Substitutions in a minibinder against a DUF2283 protein

The target is a DUF2283 domain-containing protein from Nitrospirota, and the sequence used may be a single domain of it. The site spans several strands and adjoining loops, where charged side chains lie among hydrophobic ones.

Target sequence: MEKITITYDRVGNTLDVWFSTPRPCINEEIGGGTIIKKDDNGEIIDFEKLNYLKEENPESILNVHSIPLEIAVM

Starting minibinder, 73 residues: GIERNLWKIYYHDLDGDPRHLYEFILRAPASYSDDEVEQAAQRYLDEEGLNAVVKRVRRVSNIDTSNYEVADV

Structure prediction before any mutation:
Amino acid sequence: MEKITITYDRVGNTLDVWFSTPRPCINEEIGGGTIIKKDDNGEIIDFEKLNYLKEENPESILNVHSIPLEIAVM
Amino acid sequence: GIERNLWKIYYHDLDGDPRHLYEFILRAPASYSDDEVEQAAQRYLDEEGLNAVVKRVRRVSNIDTSNYEVADV
């Protein structure tokens, strides 16, 4: 079972969700601050959610130490 | 020395597919604002002779740049 890797970069306020290891790809912007990375076969490698946290004060973001996450098996 | 921040730059190639964004890493002085970075990134693309427009800039923290084109301002 492949691992999904999720990273949050406080400096850029960006969440990345990786479905596979990085490889050559093209980015596509799909709206809402979301950028998808696809390989030559159209398979999704990653999506990036820009401006993930809706904080008015940027200094508050720098104090973030964890991001809540829920994964459910239905 | 001058402290520098890393930025990921997304741009469109106006001669290519408008849905596609290309990216590179720009190292810029820490004093640069978002607007200054955008302008510097555009100058870099123009100087490279690319018919391209910067679409987005975002700061990135510690990133492995070995797989990216990296430019300095």
């Amino acid at each position: 079972m492949e691992k999904i890797t999720i990273t949050y970069d406080r400096v850029g306020n960006t969440l990345d969700v990786w479905f596979s290891t990085p490889r050559p790809c093209i980015n596509e912007e799909i709206g809402g601050g979301t950028i998808i990375k696809k390989d030559d076969n159209g398979e999704i490698i990653d999506f990036e959610k820009l401006n993930y946290l809706k904080e008015e004060n940027p200094e508050s973001i720098l104090n973030v130490h964890s991001i809540p996450l829920e994964i459910a098996v239905m | 020395g001058i402290e520098r921040n890393l930025w990921k730059i997304y741009y469109h190639d106006l001669d290519g597919d408008p849905r596609h964004l290309y990216e590179f890493i720009l190292r810029a002085p820490a004093s640069y604002s978002d607007d200054e970075v955008e302008q510097a990134a555009q100058r870099y693309l123009d100087e490279e002779g690319l018919n391209a427009v910067v679409k987005r800039v975002r700061r990135v923290s510690n990133i492995d740049t070995s797989n990216y084109e990296v430019a300095d301002v």

The binder meets the site with three strands and nearby loops, and its second strand pairs backbone to backbone with target Asn27. All structures are predicted, and every binding outcome is computed from their interfaces rather than measured. Each mutant is made from the running best, initially the starting design, and substitutions always refer to the binder.

1. E23Q, K55R and R59W change three strand residues. Binder Glu23 and Lys55 form salt bridges with target Lys37 and Glu29, respectively, while binder Arg59 rests against target Val11. Predicted affinity decreases sharply, and the mutant has no reliable placement on the target. Neutralizing Glu23 may remove an important charge pair, but the three effects cannot be separated.

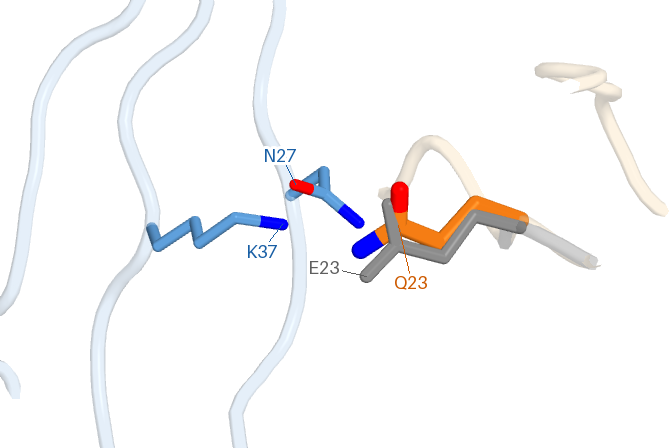
E23Q is overlaid on the earlier design's pose, with the old side chain gray, the new one orange, and target Asn27 and Lys37 blue. Each close-up shows one of several predicted models, with close polar atoms joined by dashes; only those that persist from model to model count as bonds in the text.

2. K8S, E23Y and V60S replace Lys8, which pairs with target Glu48 from the first strand, Glu23, the partner of target Lys37, and loop residue Val60, which grazes target Asp9 and Val11. Predicted affinity decreases. The binding mode becomes uncertain, plausibly because two salt bridges are removed together.

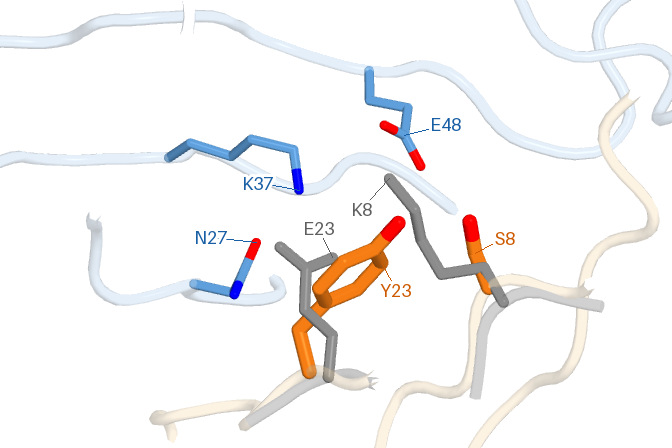
E23Y and K8S are shown with target Asn27, Lys37 and Glu48.

3. H20F and K55A alter a loop histidine lying against target Ile26 and Glu28, and the third-strand lysine paired with target Glu29. Predicted affinity is essentially unchanged, and the mutant is not kept. Phe20 has the same neighbours as the histidine, while Ala55 makes no lasting contact. The Lys55 salt bridge seems dispensable, unless the phenylalanine offsets its loss.

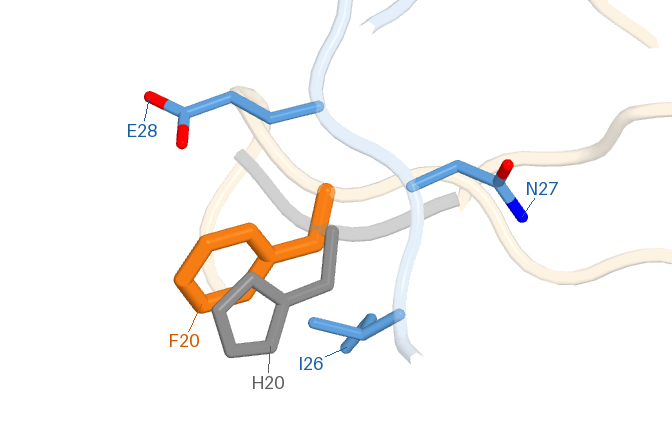
H20F appears beside target Ile26, Asn27 and Glu28.

4. R19A shortens a loop arginine that only skims target Asn27, Glu28 and Glu29, and Y22K replaces the second-strand tyrosine lying on target Ile26. A large decrease in predicted affinity follows, with no dependable bound arrangement. A charged lysine is probably a poor replacement for an aromatic ring beside isoleucine, although R19A may contribute.

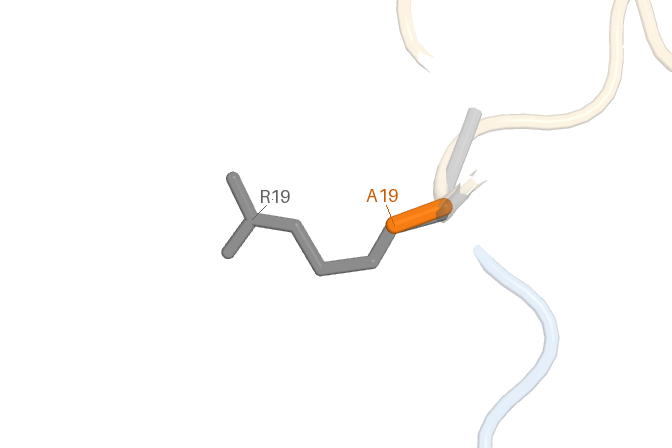
R19A is overlaid on the earlier design's pose, with no target residue near enough to draw.

5. L21P and S61E change Leu21, whose backbone pairs with target Asn27, and loop residue Ser61, which hydrogen-bonds to target Asp9 and touches target Val11. Predicted affinity decreases steeply, and the complex is poorly defined. Either substitution could be responsible: proline lacks the amide hydrogen used in strand pairing, and glutamate would bring negative charge close to an aspartate.

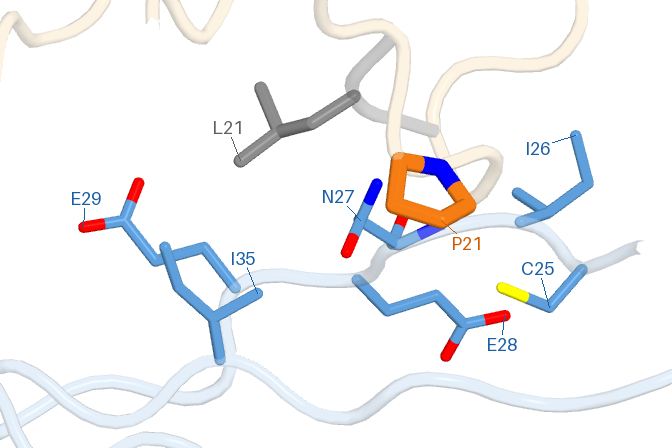
L21P is overlaid on the earlier design's pose near target Ile26, Asn27, Glu28 and Glu29.

6. V60I adds a methyl group to the loop valine at the fringe of target Asp9 and Val11. Predicted affinity increases, and this mutant becomes the running best. Ile60 itself still makes only glancing contact. Elsewhere, binder Leu21 now meets target Glu29 and binder Glu23 hydrogen-bonds to target Asn27, while binder Ser61 loses its packing against target Val11. The benefit may therefore come from a small shift in how the binder sits.

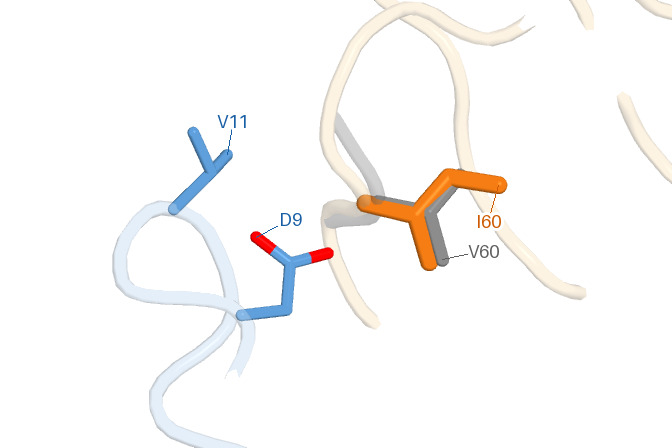
V60I is shown with target Asp9 and Val11.

7. S61Y replaces the serine that hydrogen-bonds to target Asp9. On its own, it decreases predicted affinity greatly and leaves the binder without a credible docking position. The likely explanation is that a small hydroxyl side chain fits here, whereas tyrosine holds its hydroxyl much farther out on a bulky ring.

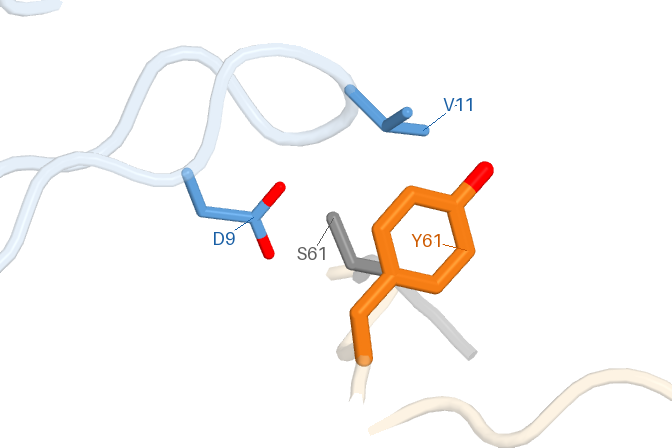
S61Y appears next to target Asp9 and Val11.

8. R58N shortens a third-strand arginine that hydrogen-bonds to target Thr14, lies against target Thr14 and Leu50, and forms a salt bridge with target Glu48. Predicted affinity holds about level, so the running best stays. Asn58 only brushes those residues and target Gly12. The arginine's contacts apparently bring little net benefit, perhaps because ordering and desolvating a long charged side chain is costly.

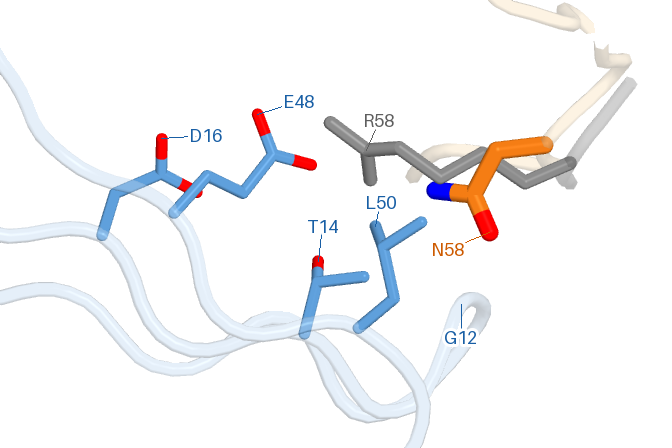
R58N is shown among target Gly12, Thr14, Asp16, Glu48 and Leu50.

9. L21N and K55Y replace Leu21, which pairs with target Asn27 and touches target Glu29, and Lys55, which by now scarcely reaches that glutamate. Predicted affinity increases, and both substitutions are carried forward. Asn21 preserves the backbone pairing and makes a side-chain hydrogen bond to target Asn27, while Tyr55 lies against target Glu29 and hydrogen-bonds to it. Binder Glu23 and Tyr68 gain packing with target Lys37 and Pro22, respectively, and binder Tyr10 leaves target Asn27. Both new side chains plausibly suit this polar patch, though neither is tested alone.

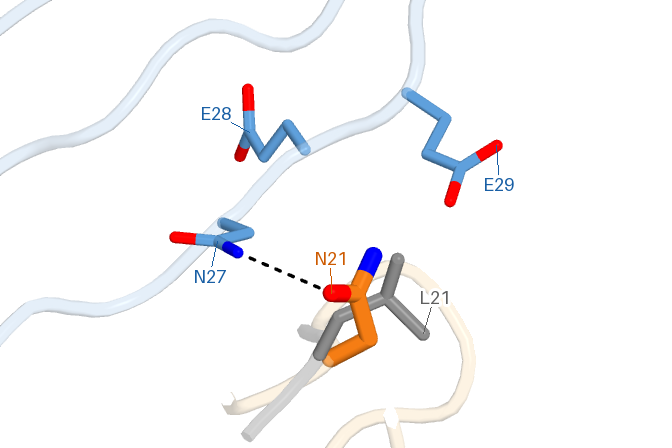
L21N appears with target Asn27, Glu28 and Glu29.

10. R56L and Y68F change third-strand Arg56, which forms a salt bridge with target Glu29 and leans on target Leu50, and loop residue Tyr68, which rests on target Pro22. The pair decreases predicted affinity. Leu56 has no salt bridge and hardly reaches target Leu50, whereas Phe68 contacts both target Pro22 and Trp18. The lost arginine contacts seem the likelier cause, but the missing tyrosine hydroxyl could also matter.

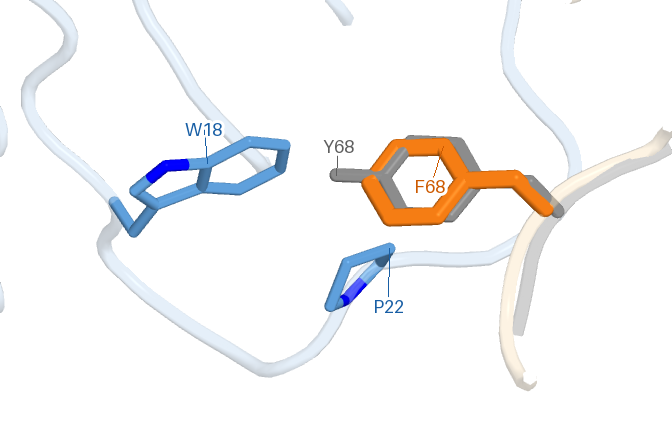
Y68F is shown with target Trp18 and Pro22.

11. Y22A, E23L and R56Y replace the tyrosine on target Ile26, the glutamate engaging target Cys25, Asn27 and Lys37, and the arginine spanning target Glu29 and Leu50. Predicted affinity decreases by a wide margin, and no trustworthy complex emerges. Removing an aromatic contact and two salt bridges at once probably leaves too little to hold the strands on the target.

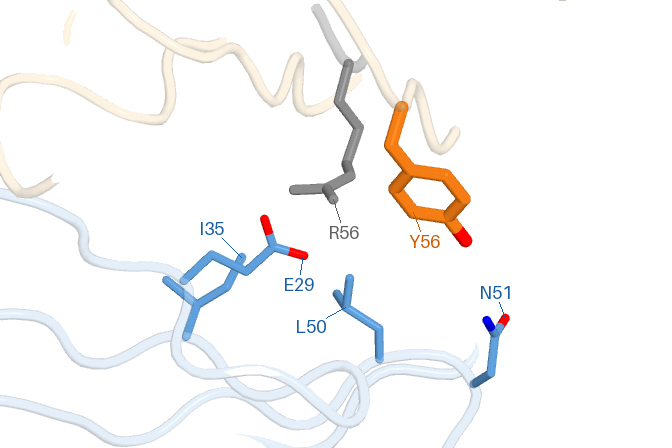
R56Y appears among target Glu29, Ile35, Leu50 and Asn51.

12. R58P and I60E alter Arg58, now lying against target Gly12, Thr14 and Leu50, and Ile60, at the edge of target Asp9 and Val11. The decrease in predicted affinity is large, and the binder's position is unresolved. Since asparagine is tolerated at 58, losing arginine is an unlikely explanation by itself. Proline may distort the third strand, or Glu60 may be repelled by target Asp9.

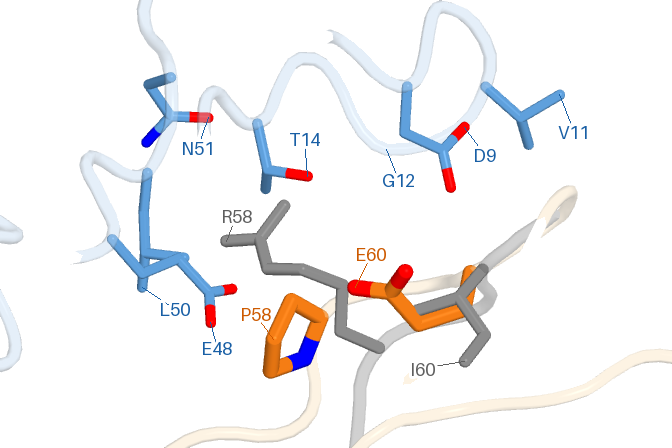
R58P and I60E are shown with target Asp9, Val11, Gly12, Thr14 and Leu50.

13. H20L and Y22I change two residues that touch target Ile26, with His20 also contacting and hydrogen-bonding to target Glu28. Predicted affinity decreases strongly, and new contacts cannot be assigned with confidence. Phenylalanine is tolerated at position 20 in mutant 3, so suspicion falls mainly on the loss of Tyr22, whose flat ring a branched side chain may not replace.

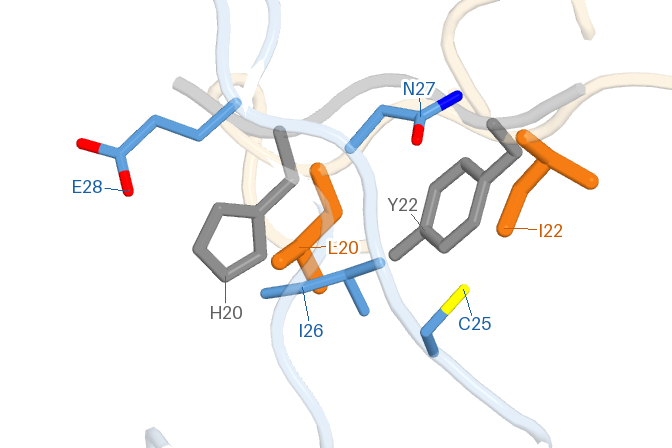
H20L and Y22I appear beside target Cys25, Ile26, Asn27 and Glu28.

14. E23S, R56L and R59N remove the binder's salt-bridge partners for target Lys37 and Glu29, along with the arginine on target Val11. Predicted affinity decreases severely, with no well-defined binding mode. Mutant 10 also carries R56L yet keeps a defined interface, which suggests that shortening Glu23 or Arg59 adds to the damage.

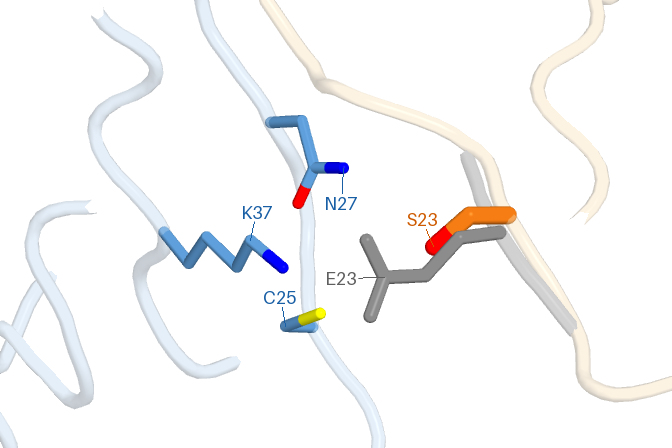
E23S is overlaid on the earlier design's pose with target Cys25, Asn27 and Lys37.

15. I60V, N67D and Y68F restore valine near target Asp9 and Val11 and change two loop residues resting on target Pro22. Predicted affinity decreases sharply. Yet Asp67 and Phe68 both keep the proline contact, Val60 stays peripheral, and binder Ser61 regains its packing with target Val11. The contacts do not explain so large a loss, although undoing the favourable V60I probably contributes.

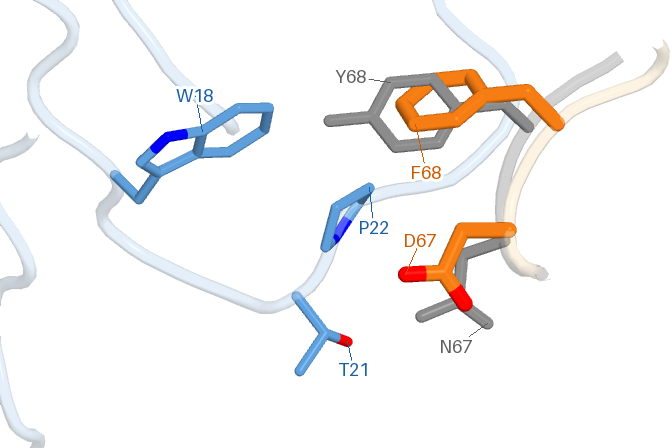
Y68F and N67D are shown with target Trp18, Thr21 and Pro22.

16. H20Q, R58W and N62M replace the histidine on target Ile26 and Glu28, the arginine on target Gly12, Thr14 and Leu50, and a loop asparagine with no persistent target contact. Predicted affinity increases, and all three are kept. Trp58 hydrogen-bonds to target Thr14 and the backbone of target Gly12, and lies against target Leu50 and Asn51. Gln20 retains only target Ile26, and Met62 gains no stable contact. Tryptophan's broad ring and NH donor make it the most plausible contributor, but its effect is not isolated.

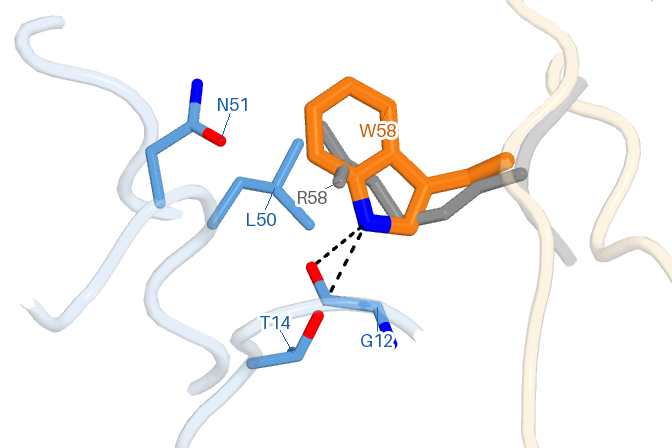
R58W appears among target Gly12, Thr14, Leu50 and Asn51.

Mutant 16 is the best design overall. It carries H20Q, L21N, K55Y, R58W, V60I and N62M, its interface is confidently modelled, and its predicted affinity is far above that of the starting design.

Final sequence: GIERNLWKIYYHDLDGDPRQNYEFILRAPASYSDDEVEQAAQRYLDEEGLNAVVYRVWRISMIDTSNYEVADV

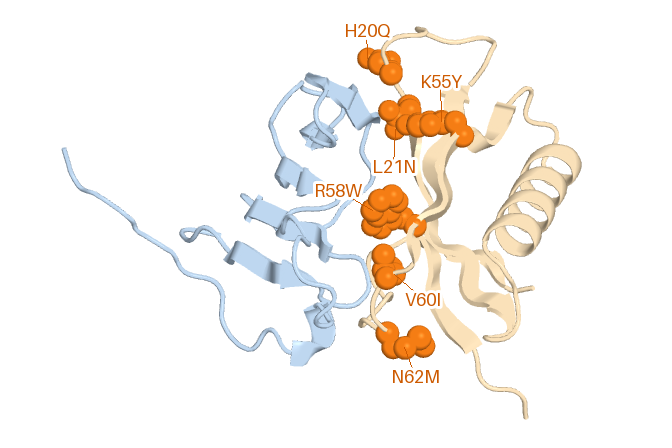
The whole final complex shows the target in pale blue, the binder in pale orange, and side chains that differ from the start as orange spheres.

For this target, the predictions favour a binder strand that pairs with target Asn27 through position 21, where asparagine can add a hydrogen bond. Next along that strand, they favour aromatic Tyr22 against target Ile26 and acidic Glu23 opposite target Lys37. Every mutant that replaces either one loses predicted affinity, though always alongside other substitutions. On the first strand, binder Lys8 and Tyr10 offer a positive charge and a hydrogen bond to target Glu48.

On the third strand, the favoured combination puts Tyr55 and basic Arg56 at target Glu29, a large hydrogen-bonding aromatic at 58 between target Thr14 and Leu50, and Arg59 on target Val11. In the binder's following loop, the predictions prefer isoleucine to valine at 60 and a small serine at 61 facing target Asp9, with Asn67 and Tyr68 retained over target Pro22. Binder positions 20, 55 and 58 accept more than one kind of side chain. The predictions argue against tyrosine at 61 and, less directly, against proline in the contacting strands, acidic residues near target Asp9, and removal of the salt bridges made by binder Lys8, Glu23 and Arg56.